Q: How does a nanobody grip a patch where greasy side chains sit among carboxylates? The target is acyl carrier protein from Alphaproteobacteria, and its largely helical site mixes Ile39, Val42, Ile45 and Met46 with Glu43, Glu49, Asp58 and Glu62.

Target: MNMDTVSERMSRVMAAKMQVAPDRITSSARLDELGATSIDMVETIMALEDEFKVEIPDAAAEKFHTVGDVEAFLSSRERMKRESSETAPGPNLAR

Starting nanobody: QVQLQESGGGLVQAGDSLRLSCTTSGSTLSSYYMGWFRQAPGEEREFGASISSSGRTIYADSVKGRFTISRDNAKNTVYLQMNSLKAEDTAVYYCAAGRRRGLHLLKRVDYWGQGTQVTVSS

Predicted complex (target, then binder):
């Protein structure tokens, strides 16, 4: 069970993959200023896909310039997943 | 069903340049991540460079600044321009294609070429 926010989960993945202190991972921080190599950035995106169980298309990833951009994308996908599970069909025909 | 064929390998002197090409006759490459790996005798196949379907590139540290990957989707061709070649660049070079990001990892490669030998004499 994980009650952490999208931001907390994202920041933990970013800190581990980019090897930066968590306090540098602020919404306005630029991804290219966090010291990540291009390989580190690709692996960070892969790890975020695994953590959040989402696909991040190349078109979306190309628009990621700040930590806030990544957070906004992940938050939107997490909301869609929550809304989908709230409306998912159940065994209501069993009656 | 992607069949990749490399060309352009050969024997060169240290300091020389060489351009490798990779083509396919079985599918278009425009939607694939494309890359180059290399393998020296007795070593594991190692990542060199890759390029996304949109043209974003990544490079291994050992070749960064010396090698340039590019693609020409109209010709279904990927290139590796190798400058300032060193003896340690001697290897069989393999073209690679994959459907997902992370082509620097062997597990992400879906199709391999046959390989082309590059030998750099000192």
């Amino acid at each position: 069970m994980n009650m952490d926010t999208v931001s907390e989960r994202m920041s933990r993945v970013m800190a581990a993959k980019m090897q930066v202190a968590p306090d540098r991972i602020t919404s306005s921080a630029r991804l290219d200023e966090l010291g990540a190599t291009s390989i580190d950035m690709v692996e960070t995106i892969m790890a975020l896909e695994d953590e959040f169980k989402v696909e991040i298309p190349d078109a979306a990833a190309e628009k990621f310039h700040t930590v806030g951009d990544v957070e906004a994308f992940l938050s939107s996908r997490e909301r869609m997943k929550r809304e989908s599970s709230e409306t998912a069909p159940g065994p209501n025909l069993a009656r | 069903q992607v069949q990749l064929q490399e060309s352009g390998g050969g024997l060169v002197q240290a300091g020389d340049s060489l351009r490798l090409s990779c083509t396919t006759s079985g599918s278009t490459l425009s939607s694939y991540y494309m890359g180059w790996f290399r393998q020296a005798p007795g070593e594991e196949r190692e990542f060199g460079a890759s390029i996304s379907s949109s043209g974003r590139t990544i490079y291994a540290d050992s070749v960064k600044g010396r090698f340039t990957i590019s693609r020409d989707n109209a010709k279904n061709t990927v290139y590796l321009q190798m400058n300032s070649l060193k003896a340690e660049d001697t290897a069989v070079y393999y073209c690679a294609a994959g459907r997902r990001r992370g082509l620097h990892l062997l597990k992400r490669v879906d199709y391999w070429g046959q390989g082309t030998q590059v030998t750099v004499s000192s």

A: It has to cover the hydrophobic surface without stranding those charges. All structures and effects here are computed by a prediction model, not measured. Numbering is sequential along each chain, with no antibody scheme.

Q: The first step is p.Arg101Leu, in CDR3. Binder Arg101 lies against target Ile45 and Met46, forms salt bridges with Glu49 and Asp58, and hydrogen-bonds to the Ile56 backbone. Does predicted affinity rise or fall?

A: Predicted affinity falls sharply, and no reliable complex emerges. Leucine is greasy but cannot make those polar bonds, which probably explains the loss.

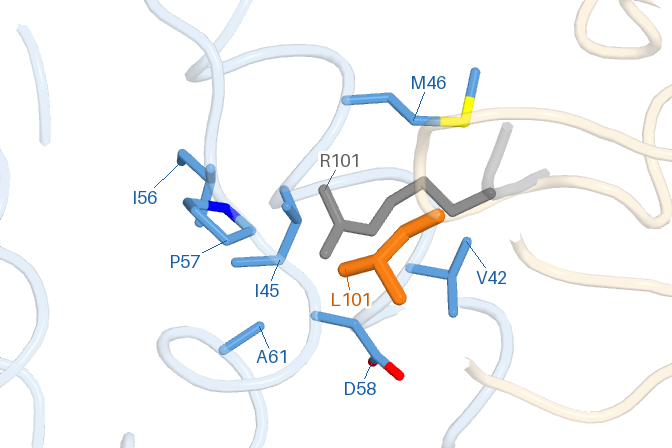
Binder p.Arg101Leu near target Ile45, Met46 and Asp58, with the old side chain gray, the new one orange and the target blue. These views use one predicted model apiece and draw its polar contacts as dashes; the text goes by what most predictions agree on, which may be fewer bonds.

Q: In CDR2, Ser54 hydrogen-bonds to target Glu62. What is the consequence of p.Ser54His?

A: None, as modelled. His54 rests on target Asp58, Ala59 and Glu62, and both it and binder Ser53 hydrogen-bond to Asp58. The extra contacts bring no evident benefit, so the parent sequence stays.

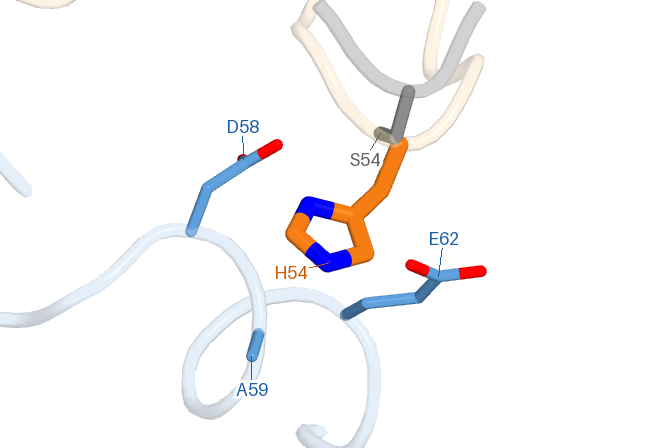
Binder p.Ser54His beside target Asp58, Ala59 and Glu62.

Q: Would p.Ser52Ala + p.Arg101Asn + p.Leu105Phe make the binder better? Besides Arg101's bridges, this affects Ser52, which grazes target Asp58, and Leu105, which grazes Glu43 and Met46.

A: Probably not; it looks far worse, with no dependable docking. Short, neutral asparagine at 101 is a suspect, though the mutations are not separated.

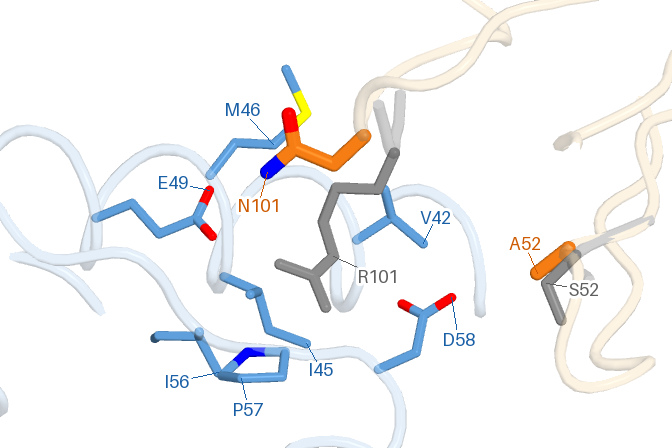
Binder p.Arg101Asn and p.Ser52Ala, overlaid on the parent complex, near target Glu49 and Asp58.

Q: What happens with p.Gly102Asp + p.Leu105Met? Gly102 only brushes target Val42 and Met46, and Leu105 is similarly peripheral.

A: Predicted binding deteriorates greatly, and the placement is uncertain. Aspartate brings negative charge toward an acidic surface, and glycine's flexibility may also matter.

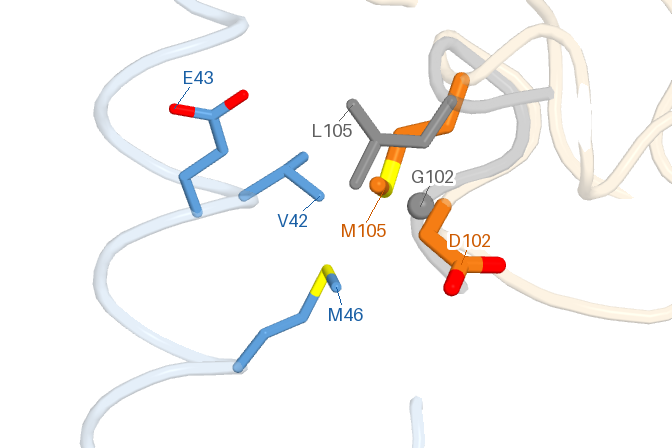
Binder p.Gly102Asp and p.Leu105Met near target Val42, Glu43 and Met46.

Q: Is p.Tyr33Lys + p.Arg101Lys + p.His104Lys predicted to bind less well? Tyr33, in CDR1, hydrogen-bonds to target Asp58, and Arg101 bridges two acids. His104 sits on Ile39, Val42 and Glu43, hydrogen-bonding to the last.

A: Yes, much less well in the prediction, with no credible binding mode. Positive charge alone apparently does not suffice, but no single lysine can be blamed.

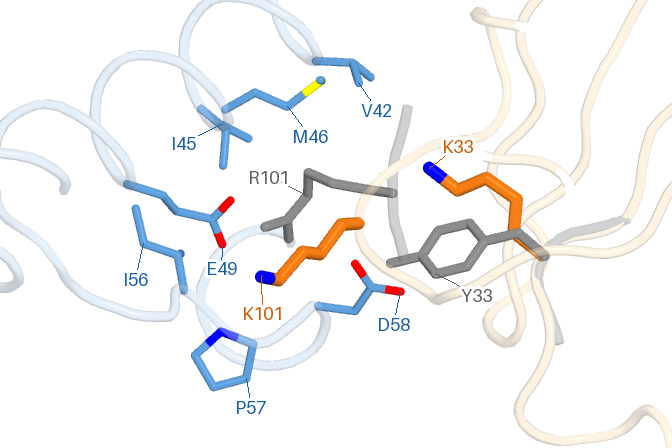
Binder p.Arg101Lys and p.Tyr33Lys, overlaid on the parent complex, near target Glu49 and Asp58.

Q: Quick check on p.Tyr33Asn + p.Tyr59Leu + p.His104Tyr: gain, loss or wash? Tyr33 and His104 each bond to a target acid, while Tyr59 skims target Ile39.

A: A large predicted loss, without a trustworthy complex. Disturbing both hydrogen bonds together is a plausible cause.

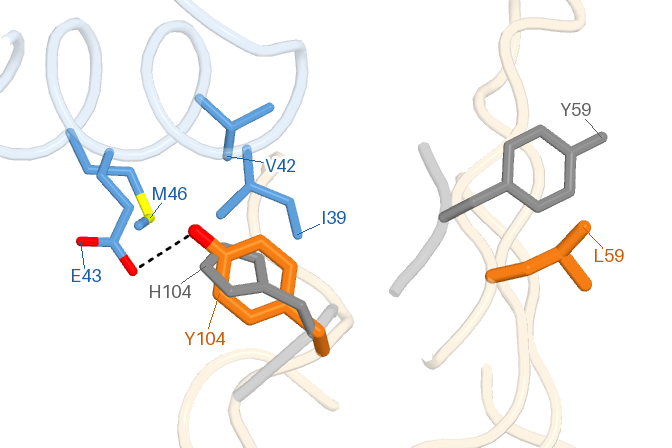
Binder p.His104Tyr and p.Tyr59Leu near target Ile39, Val42 and Glu43.

Q: Does p.Arg101Gly gain or lose modelled affinity? It removes the side chain spanning target Glu49 and Asp58.

A: It is expected to lose heavily, and docking is unreliable. Glycine offers neither charge nor packing, suggesting that this position is an anchor.

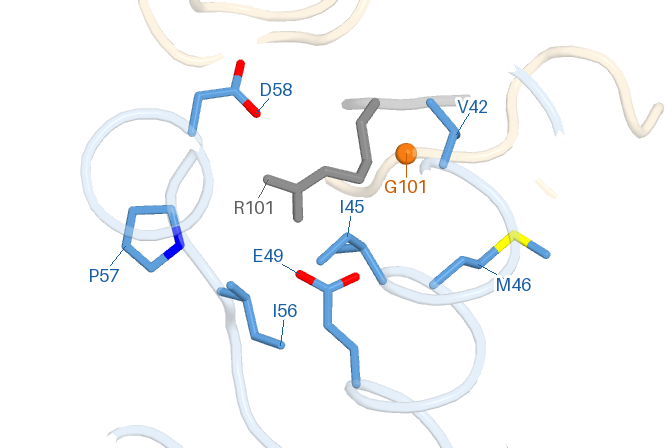
Binder p.Arg101Gly facing target Ile45, Glu49 and Asp58.

Q: Give a brief verdict on p.Arg56Phe + p.Gly102Lys + p.Arg108Asn. Binder Arg56 has no lasting contact, while Gly102 and Arg108 lightly touch target Met46.

A: Steep predicted decline, with no settled placement. Such faint contacts don't explain it, though two arginines are gone and CDR3 may change shape.

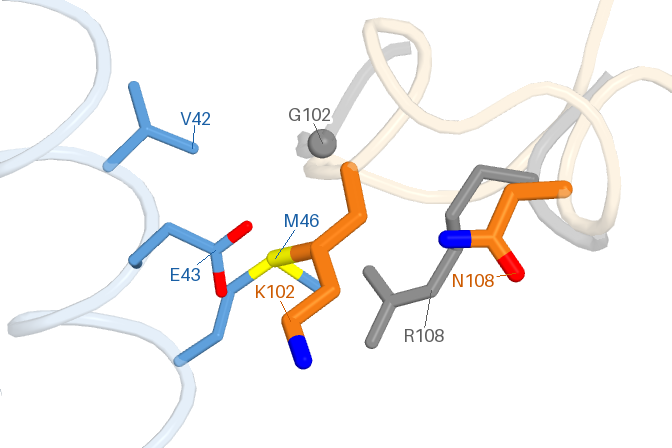
Binder p.Gly102Lys and p.Arg108Asn near target Val42, Glu43 and Met46.

Q: Would p.Arg56Tyr + p.Gly102His + p.Leu105Val help? Arg56 has no steady partner, and the other two just reach target Met46 and its neighbours.

A: Probably not; it looks much worse and yields no convincing complex. Three different replacements of Gly102 now accompany large losses, hinting that there is little room, but each comes with other mutations.

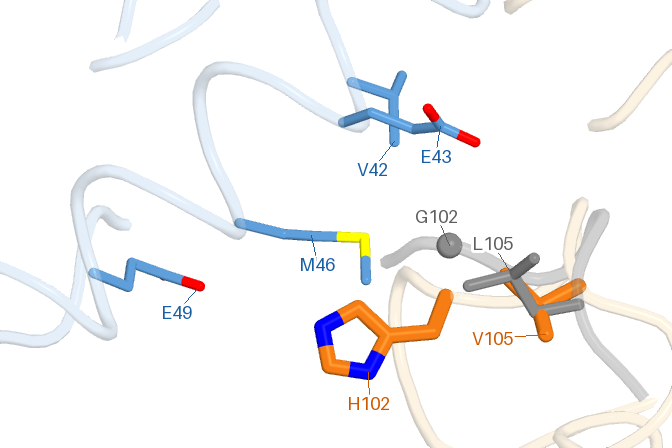
Binder p.Gly102His and p.Leu105Val near target Val42, Glu43 and Met46.

Q: What happens with p.Ile58Val + p.Leu105Arg? Binder Ile58 covers target Ser38, Ile39 and Val42, and Leu105 grazes Glu43 and Met46.

A: Predicted binding improves, and this becomes the parent sequence. Arg105 forms a salt bridge with target Glu43 and lies along Met46, despite approaching positively charged Lys17. Val58 keeps Ser38 and Ile39 but gives up Val42, and binder Tyr59 gains a backbone hydrogen bond to Ser38. The bridge is an appealing explanation, although either mutation could contribute.

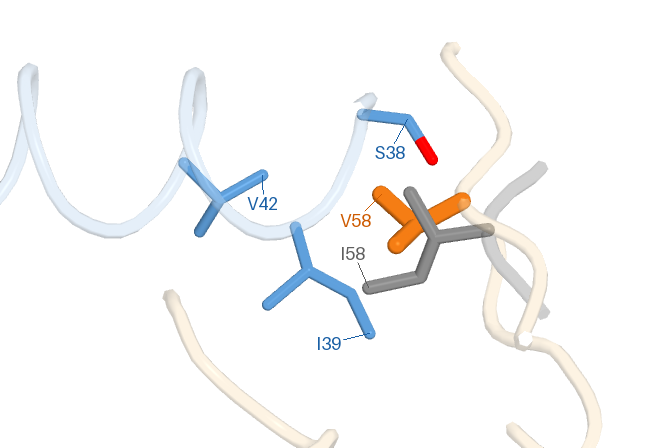
Binder p.Ile58Val beside target Ser38, Ile39 and Val42.

Q: Is p.Tyr33Gln + p.Arg105Gly + p.Arg108Tyr expected to bind less well? Tyr33 bonds to and rests on target Asp58, Arg105 pairs with Glu43, and Arg108 skims Met46.

A: Yes, far less well as modelled, with no reliable docking. Giving up the new bridge and Tyr33 together probably costs too much.

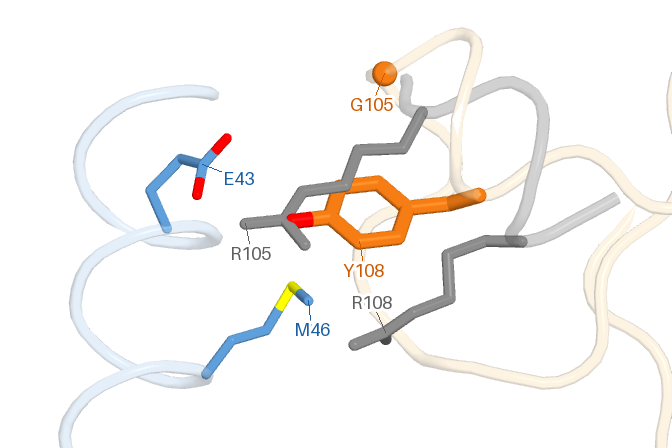
Binder p.Arg105Gly and p.Arg108Tyr near target Glu43 and Met46.

Q: In this parent sequence, Ser52 hydrogen-bonds to target Asp58. Is p.Ser52Trp a gain, loss or wash?

A: A predicted gain, and it is carried forward. The indole settles against target Val42, Asp58 and Ala61. Binder Ser54 now leans on Glu62, and Arg56 forms a salt bridge with it. The ring seems to fill space that serine leaves empty, outweighing the lost hydrogen bond.

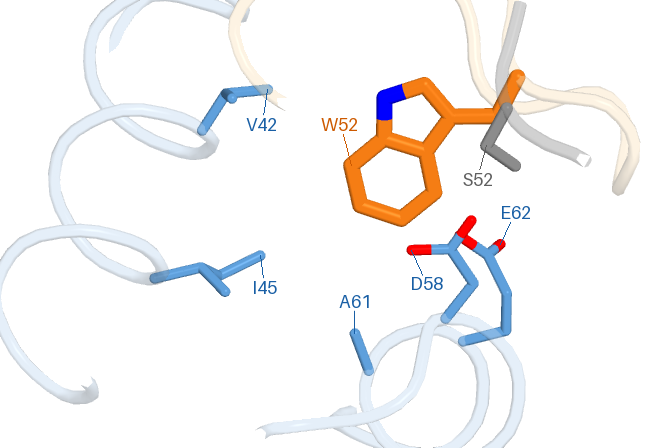
Binder p.Ser52Trp among target Val42, Asp58, Ala61 and Glu62.

Q: Does p.Val58Tyr + p.Tyr59Trp gain or lose computed affinity? Val58 contacts target Ser38 and Ile39, and Tyr59's backbone bonds to Ser38.

A: It loses predicted affinity. Tyr58 reaches target Val42, and Trp59 keeps the backbone bond while pressing on Ser38. However, binder Ser54 and Arg56 let go of Glu62, and Arg105 again nears target Lys17. The added bulk may shift CDR2.

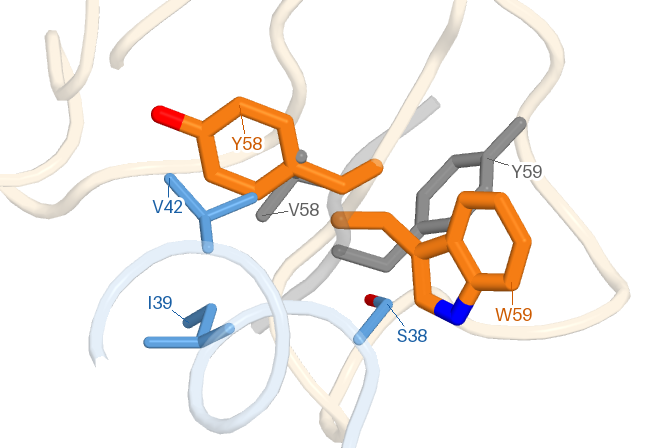
Binder p.Val58Tyr and p.Tyr59Trp beside target Ser38, Ile39 and Val42.

Q: Briefly, what follows from p.Tyr33Met? Tyr33 both touches and hydrogen-bonds to target Asp58.

A: A large computed decline. Met33 hardly reaches Asp58, and binder Val58's new contact with target Val42 does not compensate. This lone mutation suggests that tyrosine's ring and hydroxyl matter.

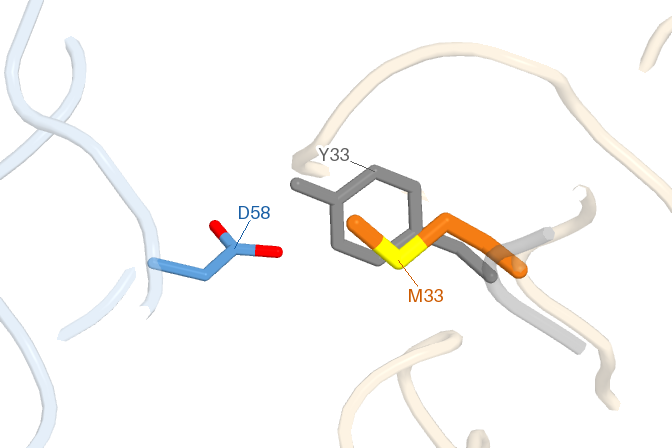
Binder p.Tyr33Met beside target Asp58.

Q: Would p.Tyr33Lys + p.Ser54His + p.Thr57Leu be better? Tyr33 holds target Asp58, Ser54 leans on Glu62, and Thr57 grazes Ser38.

A: Probably not; it looks far worse. Lys33 does form a salt bridge with Asp58, and His54 and Leu57 keep similar contacts, but binder Trp52 loses target Ala61. Charge may be a poor substitute for tyrosine's shape.

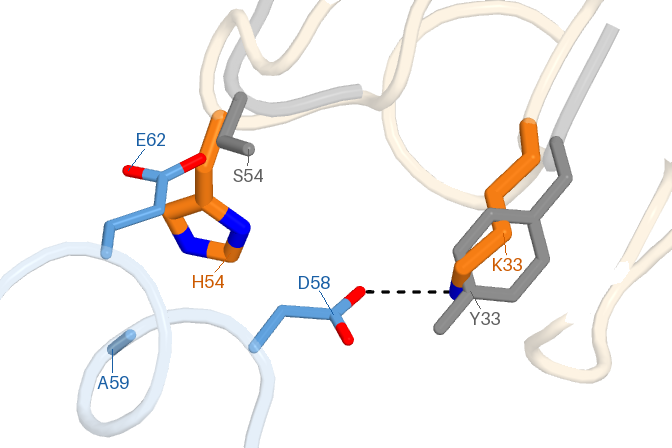
Binder p.Ser54His and p.Tyr33Lys near target Asp58, Ala59 and Glu62.

Q: What happens with p.His104Arg? His104 nestles against target Ile39 and Val42 and bonds to Glu43.

A: Modelled binding deteriorates severely, leaving no credible complex. A compact ring may fit here where a long cation does not. The earlier lysine and tyrosine variants are consistent with a tight fit.

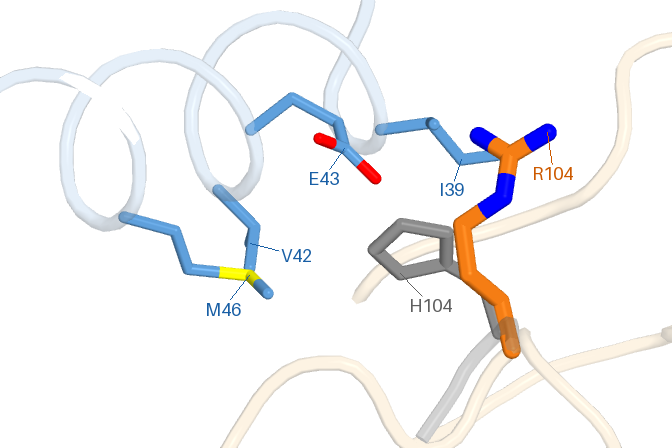
Binder p.His104Arg, overlaid on the parent complex, near target Ile39, Val42 and Glu43.

Q: Is p.Tyr33Lys + p.Arg108Gln predicted to bind less well? The original residues bond to target Asp58 and brush Met46, respectively.

A: Yes, predicted binding is far weaker and the placement uncertain. Losing Tyr33 is the likelier cause, given the methionine result.

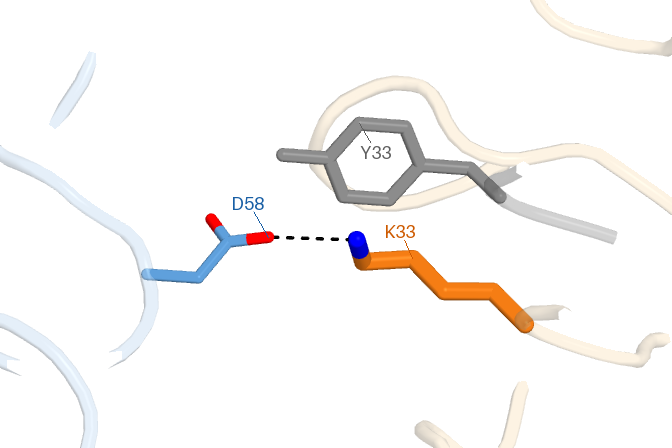
Binder p.Tyr33Lys near target Asp58.

Q: Gain, loss or wash for p.Arg101Tyr? Arg101 retains its bridges and its bond to target Ile56, and now covers Val42 as well as Ile45 and Met46.

A: A heavy predicted loss. Tyr101 still contacts Ile45 and Met46 and hydrogen-bonds to Glu49 and the Ile56 backbone. Both salt bridges vanish, as does binder Arg56's with Glu62. Packing and neutral bonds apparently cannot replace the charge.

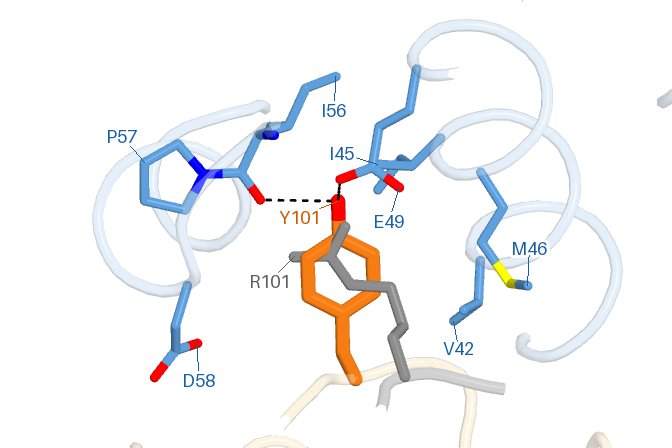
Binder p.Arg101Tyr among target Ile45, Met46, Glu49 and Asp58.

Q: Does p.Leu29Phe + p.Ser54Val + p.Arg101Lys gain or lose modelled affinity? Leu29 has no lasting contact, Ser54 leans on target Glu62, and Arg101 bridges Glu49 and Asp58.

A: It gains predicted affinity and is kept. Lys101 preserves both bridges and the Ile56 bond, lying along Ile45, Met46 and Glu49. Val54 contacts target Asp58 and Glu62, while Phe29 has no steady partner. The credit cannot be divided, but lysine appears tolerated at 101, so the earlier triple-lysine loss more likely arises at 33 or 104.

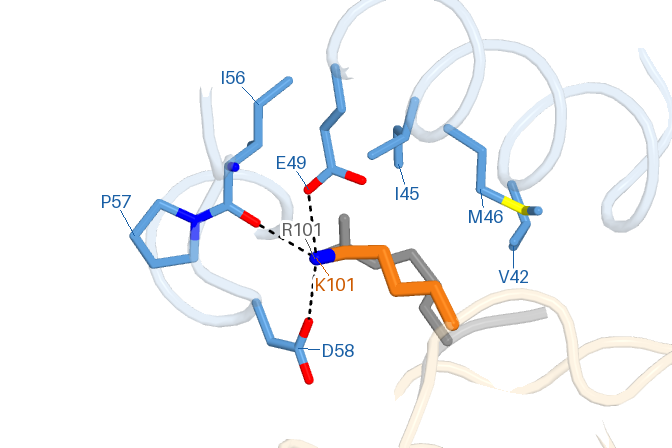
Binder p.Arg101Lys among target Ile45, Met46, Glu49 and Asp58.

Q: Which design is best overall?

A: The one carrying p.Leu29Phe + p.Ser52Trp + p.Ser54Val + p.Ile58Val + p.Arg101Lys + p.Leu105Arg. Its interface is modelled with confidence, and its predicted binding is far better than the starting nanobody's.

Final sequence: QVQLQESGGGLVQAGDSLRLSCTTSGSTFSSYYMGWFRQAPGEEREFGASIWSVGRTVYADSVKGRFTISRDNAKNTVYLQMNSLKAEDTAVYYCAAGRRKGLHRLKRVDYWGQGTQVTVSS

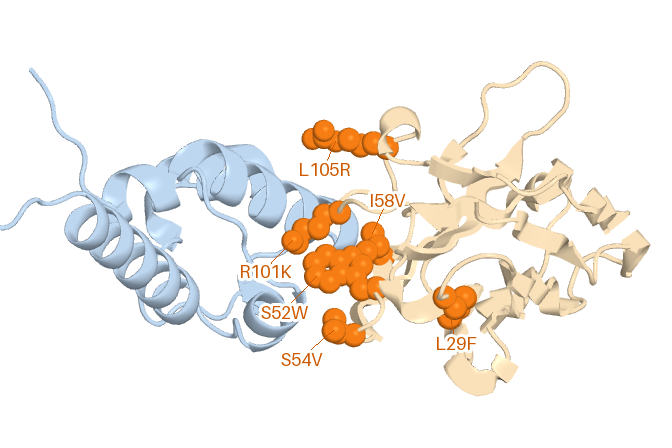
The final complex, with the target pale blue, the binder pale orange and side chains differing from the start as orange spheres.

Q: What does this target want from a binder?

A: The predictions favor a long cation at binder position 101, crossing target Ile45 and Met46 to reach Glu49 and Asp58. They favor Tyr33 bonding to Asp58, His104 fitting against Ile39, Val42 and Glu43, and a large aromatic at 52 over Val42 and Ala61.

Around that core, binder Arg105 and Arg56 pair with target Glu43 and Glu62, Val54 and Val58 add modest packing, framework Phe47 covers Ile39, and Tyr59's backbone holds Ser38.

The predictions argue against neutral residues at 101 and against replacing Tyr33 or His104, even with a cation. With less certainty, they also discourage replacing Gly102 or enlarging binder positions 58 and 59 together.